The target is an ABC transporter domain-containing protein.

Target sequence: MIKISEVYKTYNEGQVSEVKALNGINLNIAEGDYTVIVGSNGSGKSTLLNIIAGSVLPTSGTIMLDNENITKLPDHQRSKWLARVFQNPLSGTASGLSIIDNFRLAAIRTQPKGLKIGISDHFAQQVKDKIATLGLGLEDKINQQMGTLSGGQRQALTLLMSVMDSCKVILLDEPTAALDPRSANIVMQTADKIVKEFNLTAILITHNLKDAYTYGNRLIQMGEGQLMRDLNTAEKEKLQQNQLFEWFS

Starting binder sequence: QFSAIEKFYYELEKDDEYRPVQQLAVLIRAYIDDRRFIRDDDDEDEDERREDRRLFQRIRQELIKNLRIVIKTHPDFRHDARELLNEILN

Computed backbone of the complex, before any changes:
């Protein structure tokens, strides 16, 4: 699905403020993998996600998606395959538009088709039905402005929006970091449900080691711009939670 | 070939992933998509055409609002944001 080969990223190259954020990343993510990436601040995990998403280009190396070289494609062109959920719940949504209008925008993400695709009463009912699965009572508030919602409500809706159009890969960039524990649990459970339901390839970046232990079938530790550990499904199933905490001691 | 609107979208993506600039990118994309297709869809019924025009107006108004915020708060984008705002208003 995703093949990352010899990826380096250096900021401010040749200057005193030079930062080598990625130092030779080689990583293959198989279709259907739910990969969780952990690491301290400065480990390079956010830079790696940004490079996969196309918001940052690598200094050198290549990124392949299903045998297509996407290394130099900007993020809006990668949206054909990728959906991204940001740490800030306001990112990627129009806060001044209603919930239903945001879902209409999400439905046209992969190509321009005009705004009419989401106007029918059948579309509105499909959106209400999807929202009802969250158990948050939002299905009766689809005309409410997105900006009036709590961060947890926005993140849960953003997850549902990510699958309104075709999606092969979902990128979860610390999706619960700004949330209270109850909202964080709802968001993580929603993410797990949609990854399974749509057979998505998923990448989760998190500092929450309990979530890193609980979710996903592959676990990667990054440090100093490199992959330090890479546990497949069998290795992760054998991992005890206290062993995971020891990685950071 | 990218339009001036799409080129401006690229410049916005370099700034910050969740400030008003990020919301503007979503609105610009929606405005471009709607502008390209409204006139060429004659096989819609009247209720669908009316609802499409209403949705377009909501998107246009929100886009105008956010462009004015960018003009005030993002000097690097001020010229391009004003140019787009003038195009939308005319």
């Amino acid at each position: 699905m995703i093949k990352i080969s010899e990826v380096y990223k250096t900021y401010n190259e040749g200057q005193v403020s030079e930062v080598k954020a990625l130092n030779g990343i080689n990583l293959n993510i198989a279709e259907g993998d739910y990969t969780v990436i952990v690491g301290s601040n400065g480990s390079g995990k956010s830079t790696l996600l940004n490079i996969i998403a196309g918001s940052v280009l690598p200094t050198s190396g290549t990124i392949m998606l299903d045998n297509e070289n996407i290394t130099k494609l900007p993020d809006h062109q990668r949206s054909k395959w990728l959906a991204r959920v940001f740490q800030n719940p306001l990112s990627g949504t129009a806060s001044g538009l209603s919930i239903i209008d945001n879902f209409r925008l999400a439905a046209i993400r992969t190509q321009p088709k005009g705004l009419k695709i989401g106007i029918s009463d059948h579309f509105a009912q499909q959106v209400k039905d999807k929202i009802a699965t969250l158990g948050l009572g939002l299905e009766d508030k689809i005309n409410q402005q997105m900006g009036t919602l709590s961060g947890g409500q926005r993140q849960a809706l953003t997850l549902l929006m990510s699958v309104m159009d075709s999606c092969k890969v979902i990128l979860l960039d610390e999706p619960t970091a700004a949330l209270d524990p109850r909202s964080a649990n709802i968001v993580m459970q929603t993410a797990d449900k949609i990854v399974k339901e749509f057979n998505l390839t998923a990448i989760l970046i998190t500092h929450n080691l309990k979530d890193a232990y609980t979710y996903g079938n592959r676990l990667i530790q990054m440090g100093e711009g490199q992959l330090m550990r890479d546990l497949n499904t069998a290795e992760k199933e054998k991992l005890q939670q206290n062993q995971l905490f020891e990685w950071f001691s | 070939q990218f339009s001036a609107i799409e080129k401006f979208y690229y410049e916005l993506e370099k700034d910050d992933e969740y400030r008003p600039v990020q919301q503007l990118a979503v609105l610009i994309r929606a405005y471009i998509d709607d502008r390209r297709f409204i006139r060429d869809d004659d096989d819609e019924d009247e209720d669908e055409r009316r609802e499409d025009r209403r949705l377009f107006q909501r998107i246009r108004q929100e886009l105008i609002k956010n462009l004015r915020i960018v003009i005030k708060t993002h000097p690097d984008f001020r010229h391009d944001a004003r140019e787009l705002l003038n195009e939308i208003l005319n």

Every structure and binding outcome here comes from prediction, not measurement.

## Round 1: E13H

Binder loop residue E13 sits near a like charge, target D75. In our computational screen, E13H is predicted to leave binding about unchanged from the reference, the best design so far and at this point the starting one. H13 rests against D75, while binder D52 loses contact with target I119. Relieving this repulsion appears to be worth little, and E13 stays.

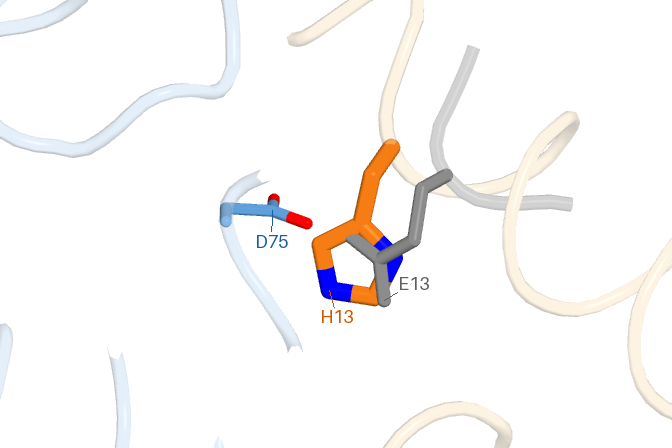
E13H beside target D75, with the old side chain in gray, the new one in orange and target residues in blue. These views use one predicted model apiece and draw its polar contacts as dashes; the text goes by what most predictions agree on, which may be fewer bonds.

## Round 2: D34V+E62V

On binder helix 2, D34 lies against target L115. On helix 3, E62 touches target G96 and L97 and hydrogen-bonds to the G96 backbone. In silico, the D34V+E62V variant's predicted affinity improves over the reference.

V34 grazes target L105 and I108, and V62 stays against G96 and L97. The binder shifts: its Q23 gains hydrogen bonds to the backbone of target L90, T93 and S95, while its Y9 leaves target H76 and its L27 leaves target A94 and L97. Valines may suit these largely nonpolar surroundings better than carboxylates, though neither mutation can be credited alone. Both enter the reference.

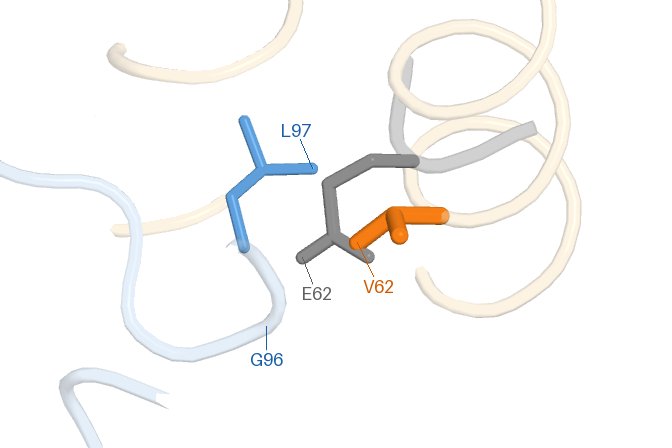
E62V with target G96 and L97.

## Round 3: A30L+L55N

Binder A30, on helix 2, touches target L105, and binder L55, on helix 3, lies against target D101 and R104. With A30L+L55N, the modelled complex seems far more loosely bound. The variant cannot be placed reliably on the target. Leucine may crowd a space sized for alanine, and asparagine may give up nonpolar packing, but this round cannot separate the effects. Neither is kept.

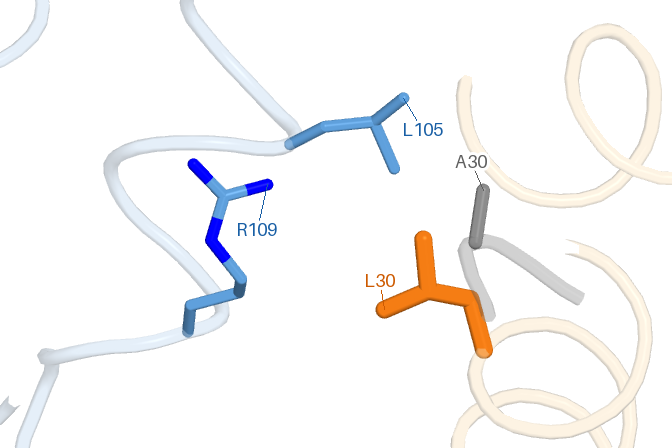
A30L near target L105 and R109, with the variant laid onto the earlier design's pose.

## Round 4: E51S

E51, on binder helix 3, only brushes target R104. Going by the prediction, E51S seems not to matter for binding. S51 hydrogen-bonds to R104, probably trading one modest polar interaction for another. The reference keeps E51.

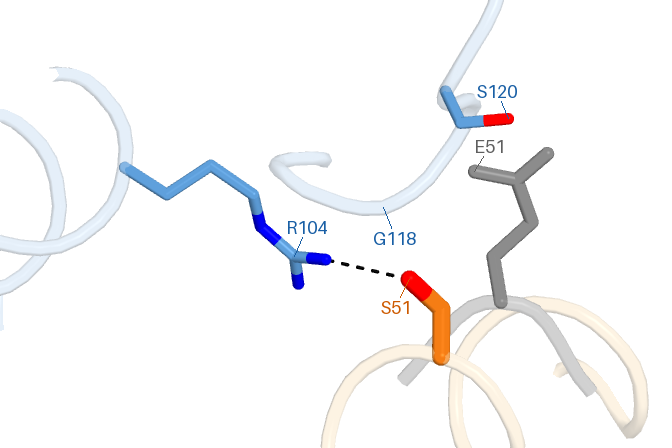
E51S with target R104, G118 and S120.

## Round 5: V34Y+L55S

Binder V34 lightly touches target L105 and I108, while binder L55 rests on target D101 and R104. Our computational screen predicts that V34Y+L55S weakens binding sharply. No dependable bound arrangement emerges. Tyrosine could be too bulky for its site, serine too small and polar to replace leucine, or both. The pair is dropped.

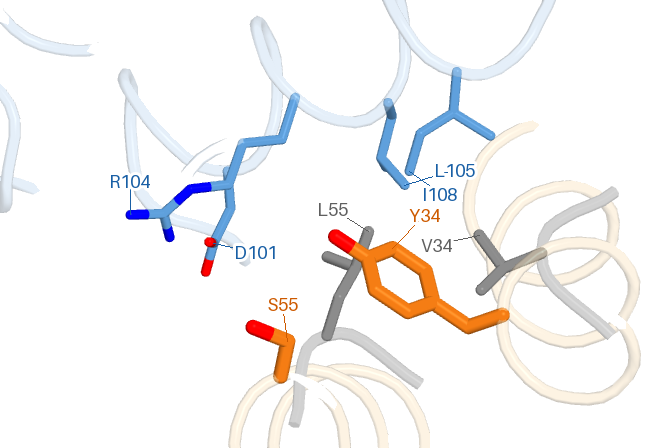
V34Y+L55S with target D101, R104, L105 and I108.

## Round 6: E51V+R58D

On binder helix 3, E51 grazes target R104, and R58 forms a salt bridge with target D101 while sitting near the like-charged R104. The E51V+R58D variant's computed affinity declines relative to the reference. Its position on the target is uncertain. Since position 51 tolerates serine, the likelier cause is R58D, which would put a negative charge near D101, but valine's share is unknown. The reference stands.

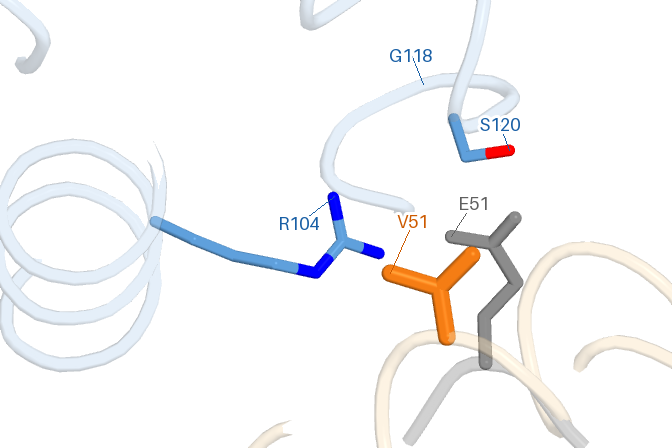
E51V with target R104, G118 and S120.

## Round 7: Q22L+Q23T

On binder helix 2, Q22 hydrogen-bonds to target N88. Its neighbor Q23 bonds to the backbone of target L90, T93 and S95 and to the S95 side chain, and lies against A94 and S95. With Q22L+Q23T, the predicted complex seems much less tightly bound. There is no trustworthy pose to inspect. Leucine's side chain cannot hydrogen-bond and threonine lacks glutamine's reach, so lost polar contacts at either site are a plausible cause. Both glutamines stay.

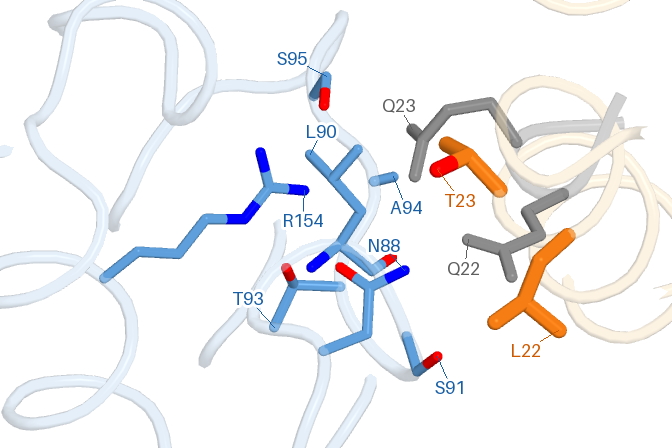
Q22L+Q23T laid onto the earlier design's pose, near target residues including N88, L90, T93 and S95.

## Round 8: Y10Q

Y10, on binder helix 1, touches target P74 and H76 in the starting design but has no consistent target contact in the current reference. According to the prediction, Y10Q seems to help binding. Q10 has no lasting partner on the target either, and binder E48 loses its contact with target K116. The contacts do not explain the gain. Y10Q joins the reference.

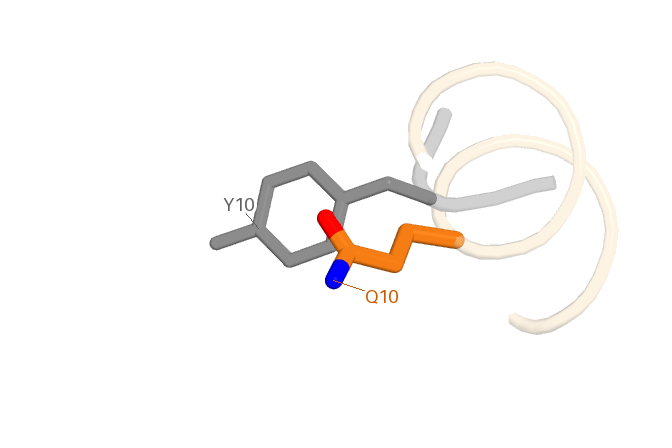
Y10Q, with no target residue close enough to be drawn.

## Round 9: D43A

Binder loop residue D43 lies against target K116 and forms a salt bridge with it. In our computational screen, D43A is predicted to leave binding essentially as it is. A43 makes no regular contact with the target, while binder E48 gains a hydrogen bond to the backbone of target I117. That bond may compensate, or a salt bridge from a loop may simply contribute little. D43A is not carried forward.

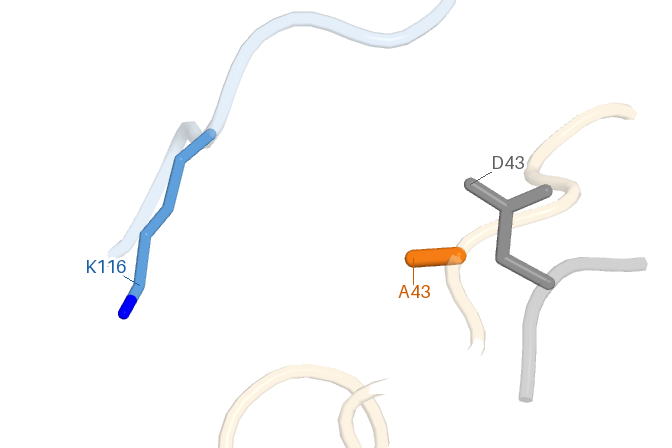
D43A with target K116.

## Round 10: L55N

Binder L55, which contacts target D101 and R104, now changes alone. In silico, the L55N variant's predicted affinity falls far below the reference's. The model cannot position it with confidence. Although D101 and R104 are charged, leucine probably packs against their carbon portions, a job that a polar amide does poorly. L55N could therefore account for round 3 by itself, which leaves the effect of A30L open. L55 stays.

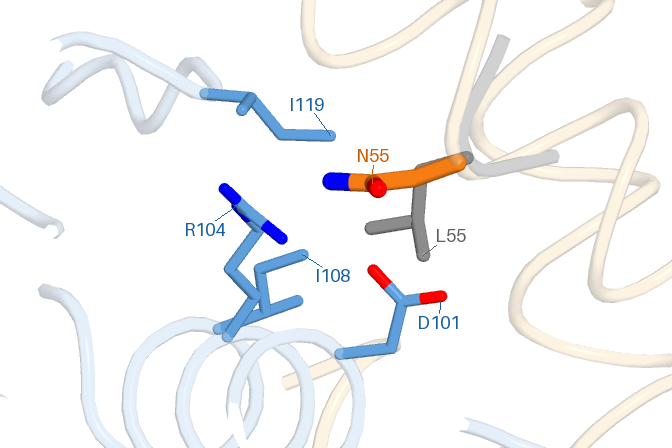
L55N laid onto the earlier design's pose, with target D101, R104, I108 and I119.

## Round 11: V26Y+A30W

Binder V26 contacts target T93 and A94, and binder A30, a helical turn away, contacts target L105. With V26Y+A30W, the modelled complex seems far more weakly held. No reliable binding mode is found. Large aromatic rings on this face may keep helix 2 from approaching the target, though either could be responsible. Both mutations are discarded.

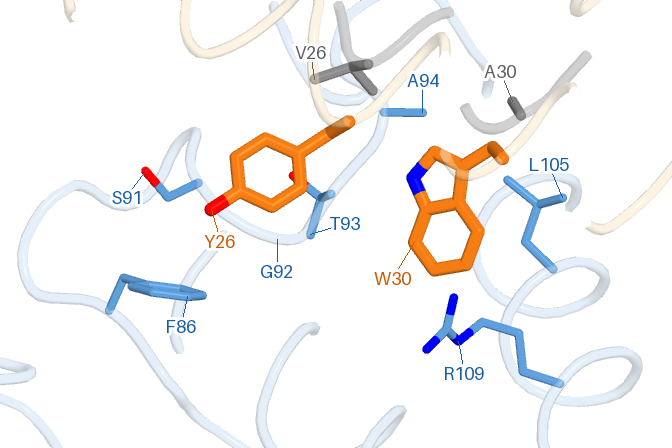
V26Y+A30W among target residues including G92, T93, A94 and L105.

## Round 12: D41E

Binder loop residue D41 has no persistent contact with the target. D41E seems to make little difference to predicted binding. The longer E41 just reaches target K113 and K116. Elsewhere, binder F37 loses contact with target I117, and binder R58 is no longer close to target R104. Such glancing contact with flexible lysines probably adds little, and the reference keeps D41.

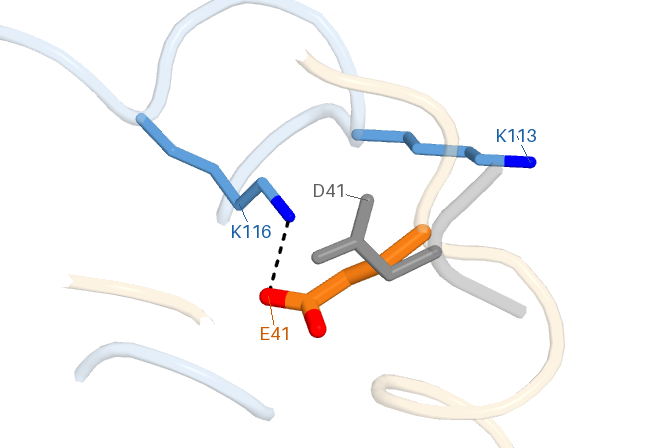
D41E with target K113 and K116.

## Round 13: L55E

This mutation puts a negative charge where binder L55 meets target D101 and R104. In our computational screen, L55E is predicted to weaken binding greatly. The variant's placement is too uncertain to assign contacts. Glutamate could in principle pair with R104, but it would also sit near D101 and be costly to strip of water. Together with the asparagine and serine variants, this suggests a need for a hydrophobic side chain. L55 is retained.

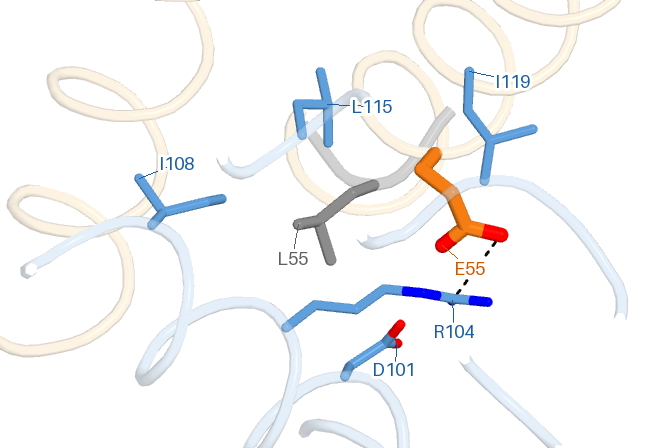
L55E with target D101, R104, I108, L115 and I119.

## Round 14: Q23F

Binder Q23 hydrogen-bonds to the target loop at L90, T93 and S95. The Q23F variant's computed affinity drops steeply relative to the reference. F23 finds no stable contact with the target, although binder L27 regains contact with target A94. A phenyl ring cannot replace an amide's hydrogen bonds, which likely explains the loss. The mutation is set aside.

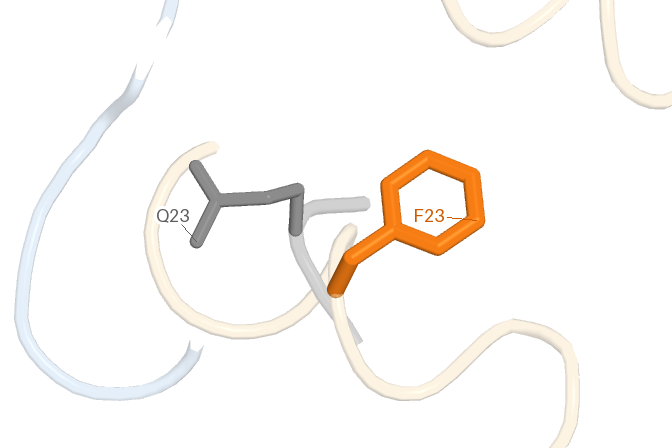
Q23F with the old binder laid onto the new pose and no target residue close enough to be drawn.

## Round 15: A30E

The methyl group of binder A30 sits against target L105. With A30E, the predicted complex seems much more loosely bound. No well-defined pose results. A larger, charged group is probably a poor fit against leucine. The leucine and tryptophan variants are also consistent with tight space here, though each carries a second mutation. A30 stays.

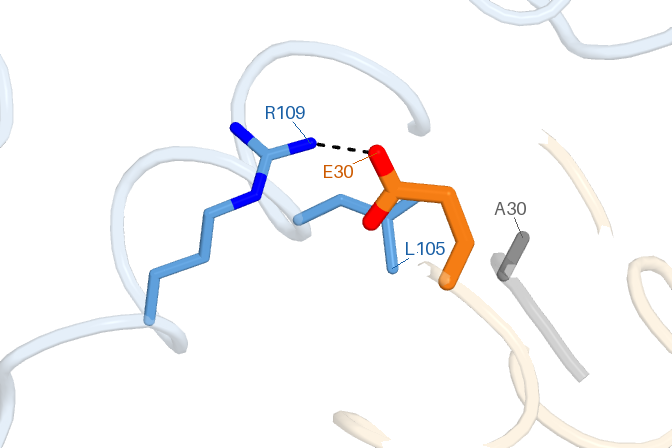
A30E with target L105 and R109.

## Round 16: Q23R

Binder Q23 lies against target A94 and S95, with its amide bonded to that loop's backbone. In the prediction, Q23R seems to hurt binding badly. R23 only skims S95. Binder V26 and F37 lose contact with target T93 and I117 respectively, binder R58 is no longer near target R104, and binder E51 picks up target S120. Arginine can donate hydrogen bonds, so polarity alone appears insufficient. As the threonine and phenylalanine variants also suggest, the site seems to need glutamine's length and amide geometry. Q23 remains.

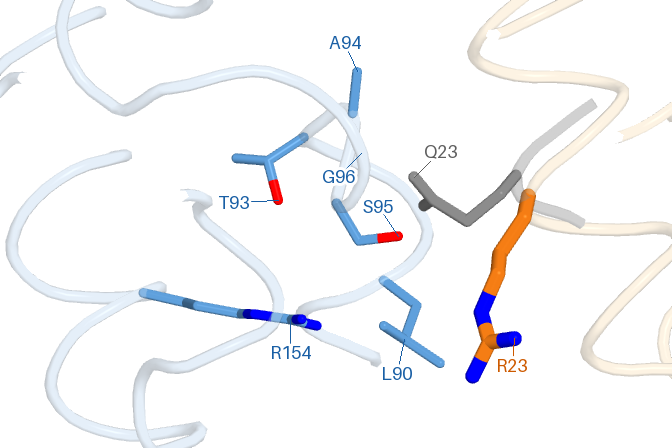
Q23R with target residues including L90, T93, A94, S95 and R154.

## Round 17: R19E

R19, on binder helix 2, makes only slight contact with target L90. In our computational screen, R19E is predicted to strengthen binding greatly. E19 settles against L90 and hydrogen-bonds to target S95. Further hydrogen bonds appear from the binder's K14 backbone and D15 to target S91, and from binder R29 to target H76. The shorter side chain, which can accept a hydrogen bond from serine, may let this part of the binder seat more closely. R19E joins the reference.

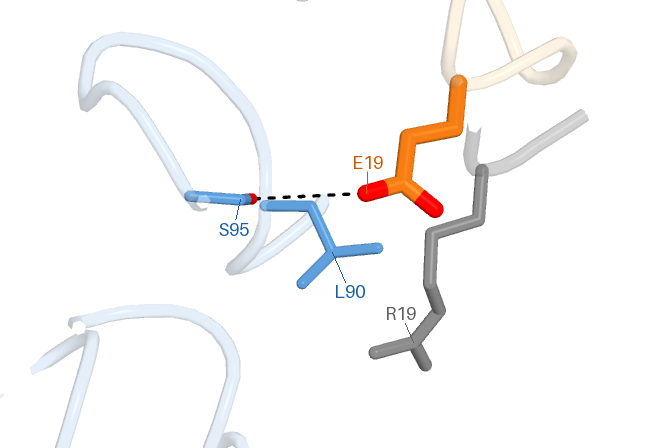
R19E with target L90 and S95.

## Final design

The best design carries Y10Q+R19E+D34V+E62V. It is predicted to bind far better than the starting design, and its interface is modelled with confidence.

Final binder sequence: QFSAIEKFYQELEKDDEYEPVQQLAVLIRAYIDVRRFIRDDDDEDEDERREDRRLFQRIRQVLIKNLRIVIKTHPDFRHDARELLNEILN

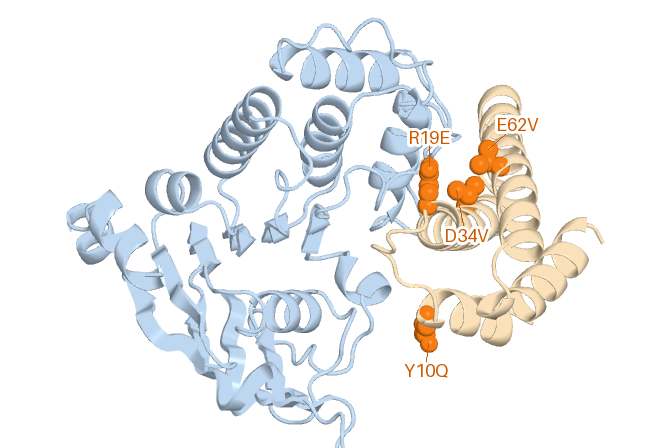
The whole final complex, with the target in pale blue, the binder in pale orange and the side chains that differ from the start as orange spheres.

## What the target wants

The predictions favor a binder that hydrogen-bonds to the target loop from L90 to S95. That means glutamine at binder position 23 and glutamate at 19, supported by the binder's K14 backbone and D15. Next to this polar patch, they favor compact nonpolar side chains: alanine at binder position 30 against target L105, and leucine at 55 against target D101 and R104. Valines at binder positions 26, 34 and 62, glutamine at 22 and arginine at 58, opposite target D101, also appear suitable, though the evidence comes only from paired mutations. Glutamine is favored over tyrosine at binder position 10 for no visible reason.

The predictions argue against phenylalanine or arginine at binder position 23, polar or acidic residues at 55, and glutamate at 30. Less certainly, they disfavor bulk at 26 and 30 and charge reversal at 58. The changes tried singly at binder positions 13, 41, 43 and 51 barely alter predicted binding, so adjusting those charged contacts appears to matter much less than preserving the hydrogen bonds to the target loop and the close packing beside it.